Mutations in a nanobody designed against ribosomal protein S17e

The target is 30S ribosomal protein S17e from Chitinophagaceae: MAYFIVTVKENKAGAKRRRKLVVVSRGKPEAMVSIQDMCRGTGFIPDYKTVNEITPHRYFKVVGALLGRTVNQSAA

The starting binder is a 123-residue nanobody (VHH): QVQLVESGGGLVQAGGSLRLSCAASGAISRFLAMTWFRQAPGKEREFVAAVLIVNGGSTYLPSVKGRFTISRDNAKNTVYLQMSSLKPEDTAVYYCGGTNNVDFRTSDGIHYWGQGTQVTVSS

Modelled complex:
């Protein structure tokens, strides 16, 4: 399995929200299809220059950090 | 396109237990996380729990930690929420979500939603 990170941007004028996606696939072609599918109809578009394959070590470090976050419903 | 279908909701007495299931129409191994959110009448959709699909690591809303357990079965493309020691304030529609967004604790970070299943806890 290969691991990718990508930024997607809101497709609108003015202040644009950004989201970070982490994709698990067999390779970059499959990852690109998945990224496009996840963005379809959402108002977000991929920033294709930000698509990077990352090592398994980097992936598990990123994932581990996500579990350490405190849930704060009032902060949104 | 992935479809998510929740089941297992119902009416239960305070102190009771329920197990929710979320069946996915495709391989959940494609997701970073699958989640449960809930929405009580007049409130915003609230994060409850998430499981990281690659390793089963999980995180919880503090008020449910120790009472709820999220788990996944990758072979069955299904995620579960085991709820125990239920309280009337747990009453809500529970939604299953799937996402690759690292900000999976916010509702607008979720890419796929189920239809929801009602959980009602009577005193």
């Amino acid at each position: 399995m290969a691991y990718f990170i990508v930024t997607v941007k809101e497709n609108k004028a003015g202040a644009k929200r950004r989201r970070k996606l982490v994709v698990v696939s067999r390779g970059k072609p499959e990852a690109m299809v998945s990224i496009q599918d996840m963005c379809r109809g959402t108002g977000f578009i991929p920033d294709y220059k930000t698509v990077n394959e990352i090592t398994p070590h980097r992936y598990f470090k990123v994932v581990g950090a996500l579990l350490g976050r405190t849930v704060n419903q009032s902060a949104a | 396109q992935v479809q998510l279908v929740e089941s297992g909701g119902g009416l239960v007495q305070a102190g009771g237990s329920l197990r929710l299931s979320c069946a996915a129409s495709g391989a959940i191994s494609r997701f970073l996380a699958m989640t449960w959110f809930r929405q009580a009448p007049g409130k915003e959709r609230e994060f409850v729990a998430a499981v990281l699909i690659v390793n089963g690591g999980s995180t919880y809303l503090p008020s449910v930690k120790g009472r709820f357990t999220i788990s996944r079965d990758n072979a069955k493309n299904t995620v579960y929420l085991q709820m125990s020691s239920l309280k009337p304030e747990d009453t809500a529609v529970y939604y299953c979500g799937g996402t690759n967004n690292v900000d999976f604790r916010t509702s607008d970070g979720i890419h796929y939603w189920g239809q929801g299943t009602q959980v009602t806890v009577s005193s």

The site combines a strand edge with a hydrophobic helical face. The binder's CDR3 pairs with the backbone of target K20 and V22, while CDR2 lies against target Y59, F60, V63 and L67, and CDR1 reaches target S34 and L66. Numbering is sequential along each chain and follows no antibody scheme.

All structures are computed, as is every verdict on whether a mutation strengthens, weakens or maintains binding; nothing is measured. Each trial modifies the best design so far, called the reference, and is compared with it.

Trial 1. N55T/S58T, in CDR2, is predicted to be advantageous and becomes the reference. Binder N55 only grazes target V63, whereas T55 rests against target F60. Position 58 stays at the fringe of target L67. Threonine's methyl group plausibly suits this nonpolar face better than an amide does, although neither mutation can be credited separately.

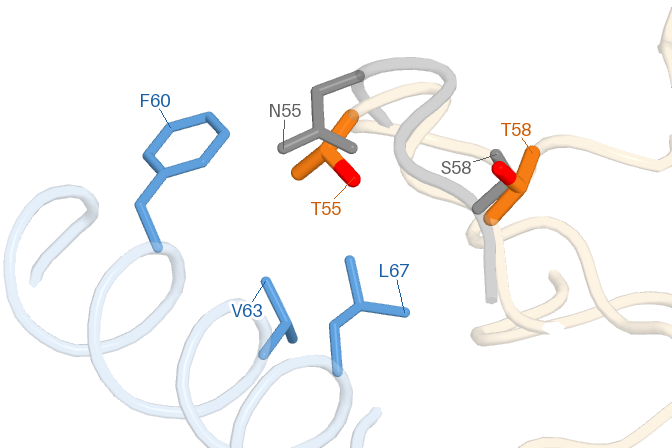
N55T/S58T is shown with old side chains in gray, new ones in orange, and target F60, V63 and L67 in blue. Dashes in these pictures mark polar contacts in a single prediction; only those that persist from model to model count as bonds in the text.

Trial 2. The CDR3 pair N101D/V102T is tolerated, with predicted binding about the same, so the reference stands. Binder D101 keeps the contacts with target R19 and L21 and adds a salt bridge to R19, which binder D103 and T106 also now reach. T102 retains valine's backbone pairing with target K20 and its packing against K20 and L66, adding a hydrogen bond to the K20 backbone. These gains may be offset by a hydroxyl beside nonpolar L66, or by binder R30 approaching the like-charged target R26.

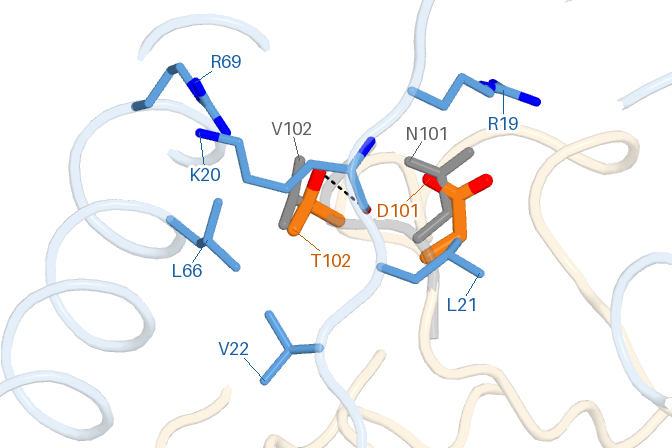
N101D/V102T is shown with target R19, K20, L21, V22, L66 and R69.

Trial 3. For L52A, in CDR2, the prediction is advantageous, and the mutation is carried forward. Leucine contacts target V63 and L67, while alanine keeps only L67, and binder L32 also loses V63. The contacts alone do not explain the gain. One possibility is that a smaller side chain lets the loop settle more comfortably against the helix.

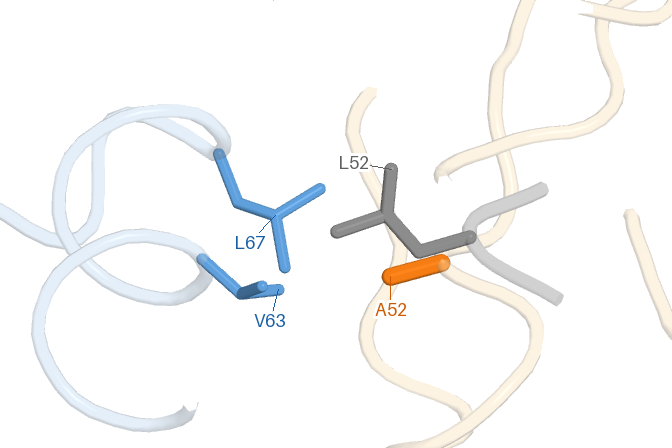
L52A appears beside target V63 and L67.

Trial 4. S29G/V102P is predicted to be severely damaging, and no reliable complex emerges. In the reference, S29 of CDR1 brushes target V24, while V102 of CDR3 pairs with the backbone of target K20 and touches L66. Proline lacks an amide hydrogen and fits poorly in a paired strand, making it the likelier cause, though the glycine may contribute.

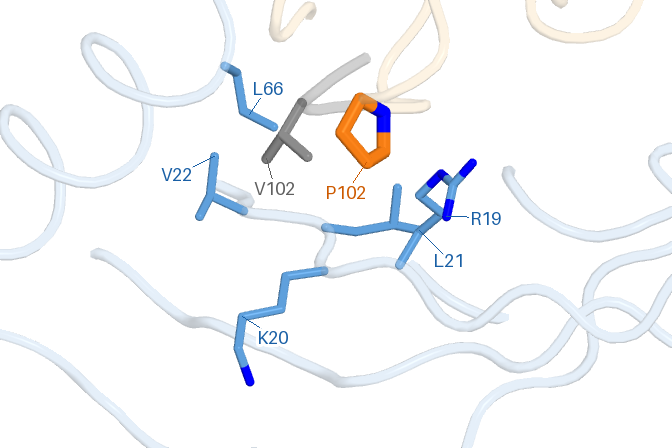
V102P is drawn with target R19 through V22 and L66.

Trial 5. L32R, in CDR1, is strongly damaging in the prediction, leaving the binder without a dependable placement. The reference leucine lies against target V22, in the hydrophobic part of the site. Arginine would probably bring a long, charged side chain into surroundings that cannot compensate for its loss of water.

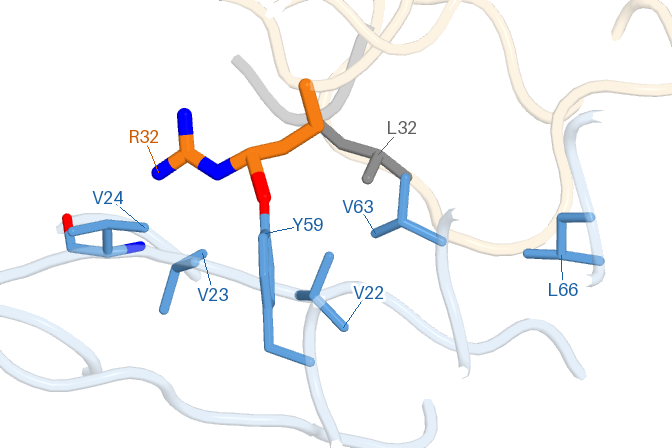
L32R is shown among target V22, V24, Y59, V63 and L66.

Trial 6. With A52Y/T58I, the predicted effect is very damaging, and the binding geometry becomes uncertain. Binder A52 sits against target L67, which T58 only skims. Since alanine also outperforms leucine at 52, crowding by tyrosine is a reasonable inference, but the isoleucine is not tested separately.

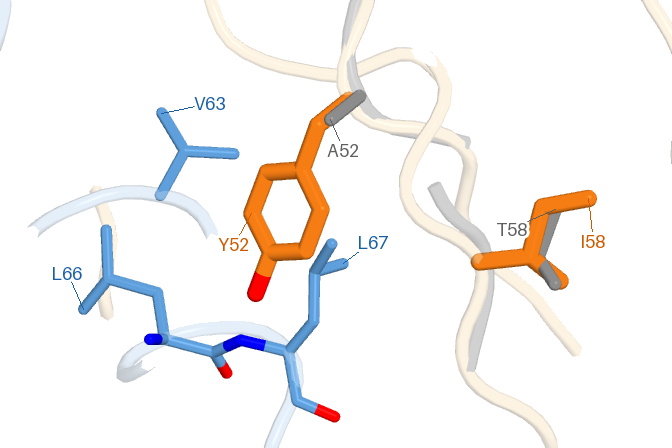
A52Y/T58I is laid onto the earlier design's pose, beside target V63, L66 and L67.

Trial 7. G57R/T59M, also in CDR2, is predicted to be highly damaging and yields no trustworthy pose. In the reference, G57 lies just within reach of target L67, and T59 both packs against that leucine and hydrogen-bonds to its backbone. Methionine removes the hydroxyl, while arginine adds bulk and charge beside the helix. Either could account for the loss.

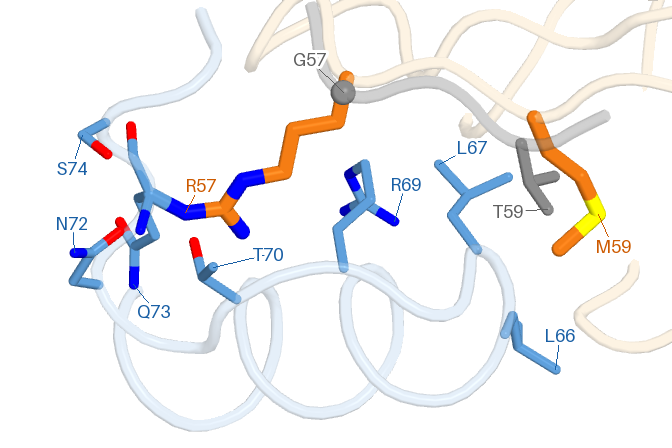
G57R/T59M appears with target L66, L67, R69, T70 and Q73.

Trial 8. N101D alone is predicted to be advantageous and joins the reference. Binder N101 contacts target L21; aspartate keeps that contact and both packs against target R19 and forms a salt bridge with it. Binder D103 also gains a salt bridge to R19, while D108 loses a backbone hydrogen bond to it. Charge complementarity probably drives the gain. V102T may therefore have masked a benefit in trial 2, although that design also lacked L52A.

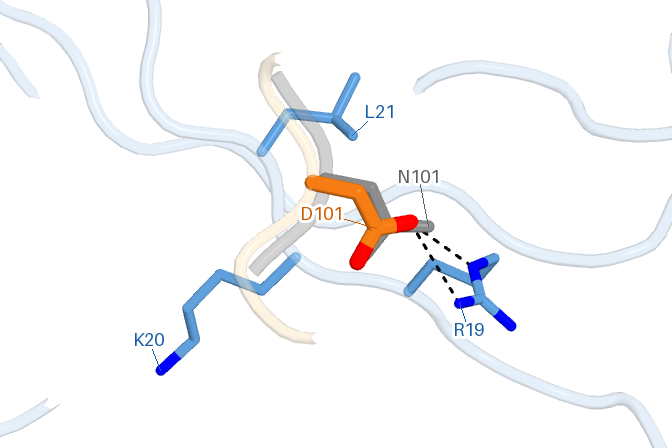
N101D is shown next to target R19, K20 and L21.

Trial 9. S29T/D103Y has a damaging effect on predicted binding. Binder position 29 remains in marginal contact with target V24. Tyrosine at 103 lies against target R19 but gives up the salt bridge, and a new one from binder D108 apparently does not compensate. This suggests that the charge at 103 matters, though a cost from S29T cannot be excluded.

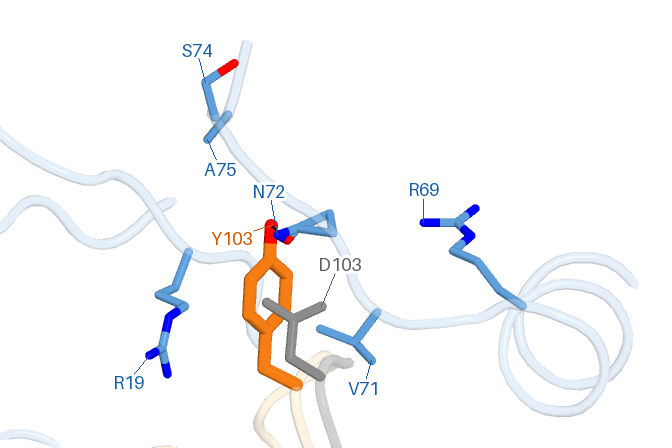
D103Y is drawn with target R19, R69, V71 and N72.

Trial 10. G57L is computed to be severely damaging. Leucine turns glycine's glancing contact with target L67 into real packing, and binder L32 and F104 gain target Y59 and L67, respectively. However, binder A52 loses its packing against target L67, T55 against V63, and R105 against R69. The added side chain seems to gain its contact by displacing its neighbours.

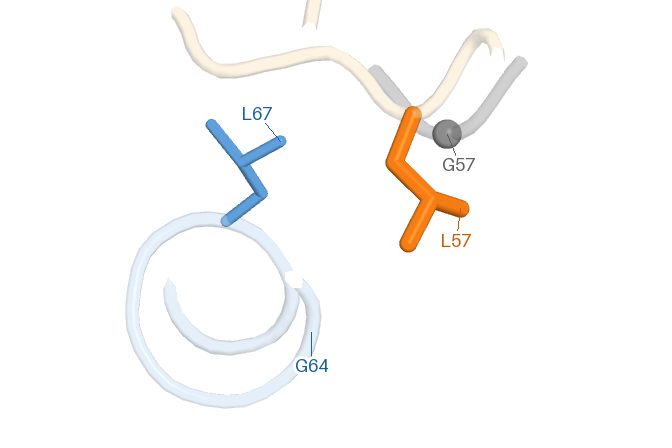
G57L appears beside target G64 and L67.

Trial 11. H111Q, in CDR3, is predicted to be tolerated, with no clear change, and is not retained. Histidine rests on target M38, whereas glutamine only brushes M38 and L21. The ring's packing thus appears to contribute little.

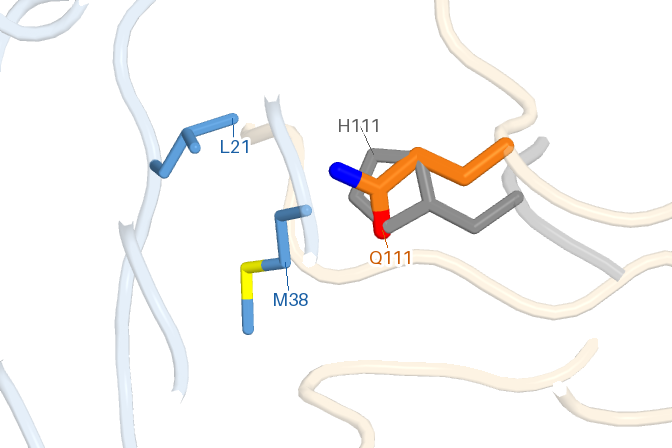
H111Q is shown with target L21 and M38.

Trial 12. For G57A, the modelled outcome is strongly damaging. Alanine makes only faint contact with target L67 and Q73, yet much of the rearrangement seen with leucine recurs. Binder A52 and T55 lose target L67 and V63, while binder L32 and F104 gain target Y59 and L67. Because even a methyl group is costly, the loop may need the close approach or backbone angles that glycine allows.

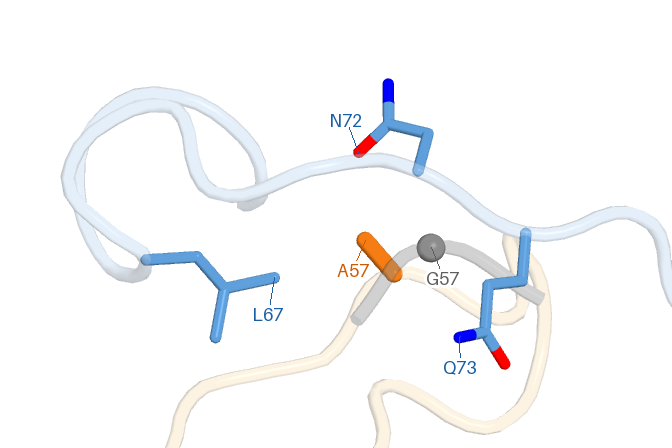
G57A is drawn near target L67, N72 and Q73.

Trial 13. T59F is predicted to be very damaging, and the binder shifts on the target. The ring contacts target L67, T70 and V71 but cannot reproduce threonine's hydrogen bond to the L67 backbone. Binder L32 moves from target V22 to V63, binder F104 moves from target L66 to L67, and binder T55 loses V63. Extra hydrophobic surface seems a poor exchange for a small polar anchor.

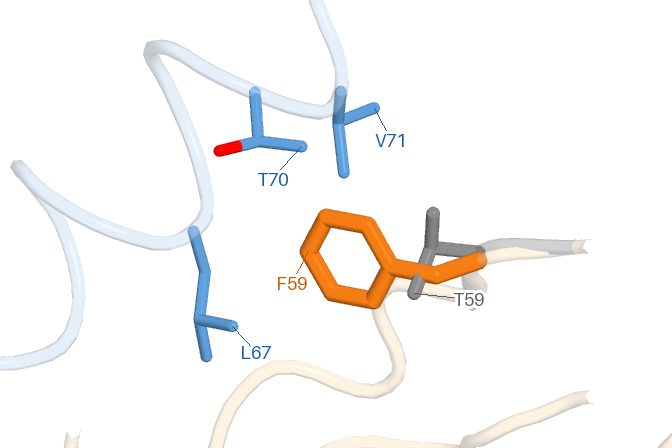
T59F is shown with target L67, T70 and V71, with the old binder laid onto the new pose.

Trial 14. Combining G57A/H111Q is damaging in the prediction. Binder Q111 again has little contact with target L21 and M38, and A57 grazes target L67. The packing of binder T55 against target V63 and of R105 against target R69 is lost, while binder L32 and F104 again gain target Y59 and L67. The single mutations point to G57A as the cause. The penalty is milder than in trial 12, perhaps because binder A52 keeps its contact with L67.

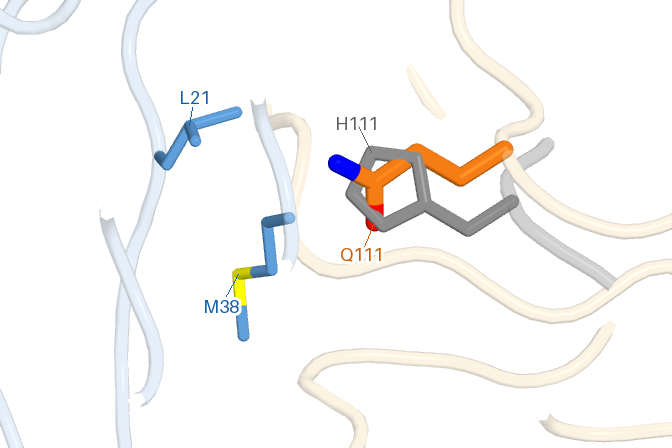
H111Q from the paired mutations appears beside target L21 and M38.

Trial 15. F104W, in CDR3, is expected to be highly damaging. Phenylalanine sits on target L66, and the larger indole covers L67 as well. Binder I110 and Y112 gain target F44 and M38, but binder L32 trades target V22 for Y59, T55 loses target V63, and R105 loses its hydrogen bond to the backbone of target R69. The larger ring probably disturbs the fit across the interface.

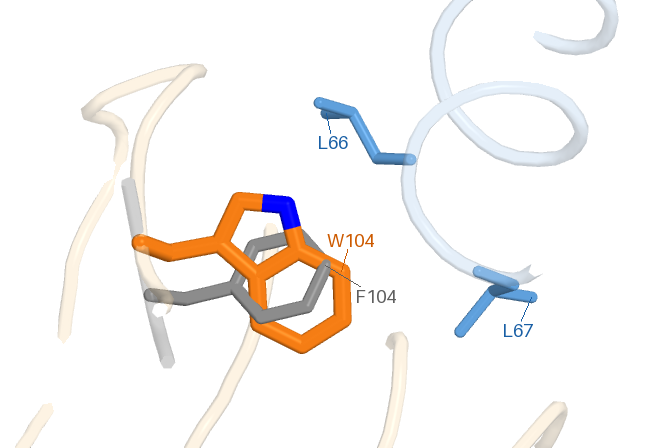
F104W is drawn against target L66 and L67.

Trial 16. G57Y is predicted to be severely damaging and moves the binder to a different pose. Tyrosine packs against target G64 and L67, where glycine has only slight contact with L67. Binder L32 gains target Y59, but A52 and T55 lose target L67 and V63, and R105 loses its hydrogen bond to the target R69 backbone. As with alanine and leucine, a side chain here appears to unseat CDR2.

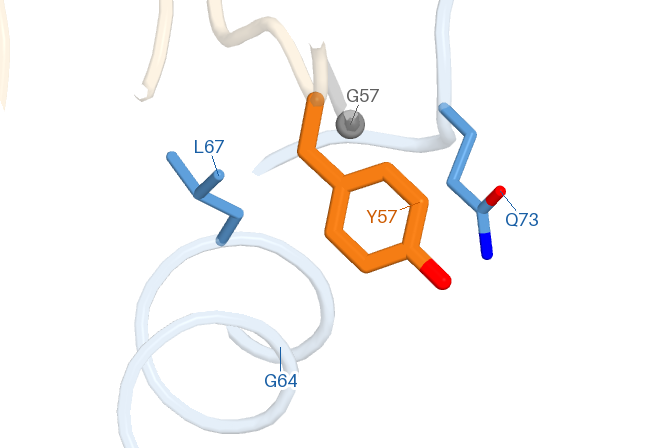
G57Y appears with target G64, L67 and Q73.

Trial 17. N100E, in CDR3, is computed to be strongly damaging, with no credible bound arrangement. The reference asparagine pairs with target V22 backbone to backbone, bonds to that backbone through its side chain, and rests against target M38. Glutamate is longer and charged, and its side chain cannot donate a hydrogen bond, so it probably disrupts the pairing at the strand edge.

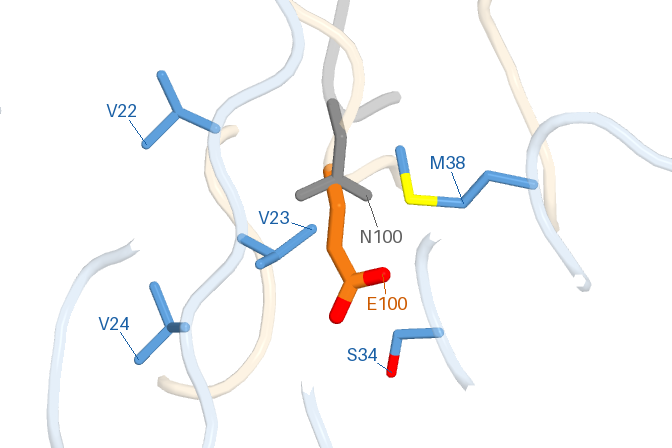
N100E is shown among target V22, V23, V24, S34 and M38.

The best design is the reference established in trial 8. It carries L52A/N55T/S58T/N101D, has a confidently modelled interface, and is predicted to bind far better than the start.

Its sequence is: QVQLVESGGGLVQAGGSLRLSCAASGAISRFLAMTWFRQAPGKEREFVAAVAIVTGGTTYLPSVKGRFTISRDNAKNTVYLQMSSLKPEDTAVYYCGGTNDVDFRTSDGIHYWGQGTQVTVSS

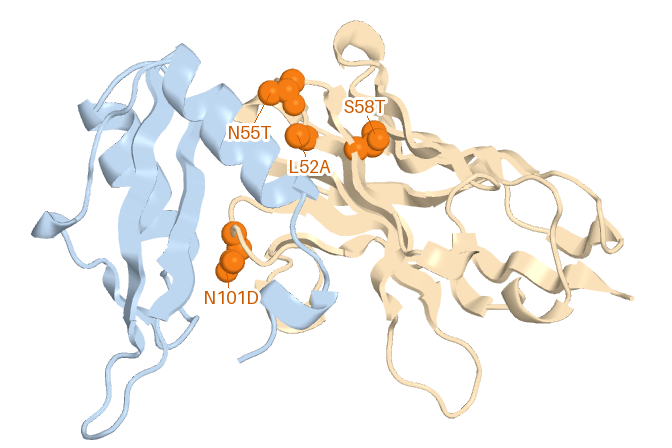
The final complex is shown with the target in pale blue, the binder in pale orange, and side chains that differ from the start as orange spheres.

Against this target, the predictions favor a binder that pairs with the exposed strand while fitting closely against the helix. In CDR3, N100 and V102 hold the backbone of target V22 and K20, which suggests keeping a short amide at 100 and a nonpolar, strand-compatible residue at 102. Aspartates at 101 and 103 complement target R19. Phenylalanine at 104 suits target L66, and binder R105, which is not varied, bonds to the backbone of target L66, L67 and R69. Position 111 accepts histidine or glutamine.

In CDR2, the predictions favor compact residues: alanine at 52, glycine at 57, threonine at 59 for the target L67 backbone, and the jointly introduced threonines at 55 and 58. Nonpolar packing also comes from binder V54 against target Y59 and F60, and from CDR1 L32 against target V22. The predictions argue against arginine at 32, glutamate at 100, any of the tested side chains at 57, bulkier residues at 52, 59 or 104, and probably proline at 102. Added contact from a larger side chain tends to cost more elsewhere in this modelled interface than it gains.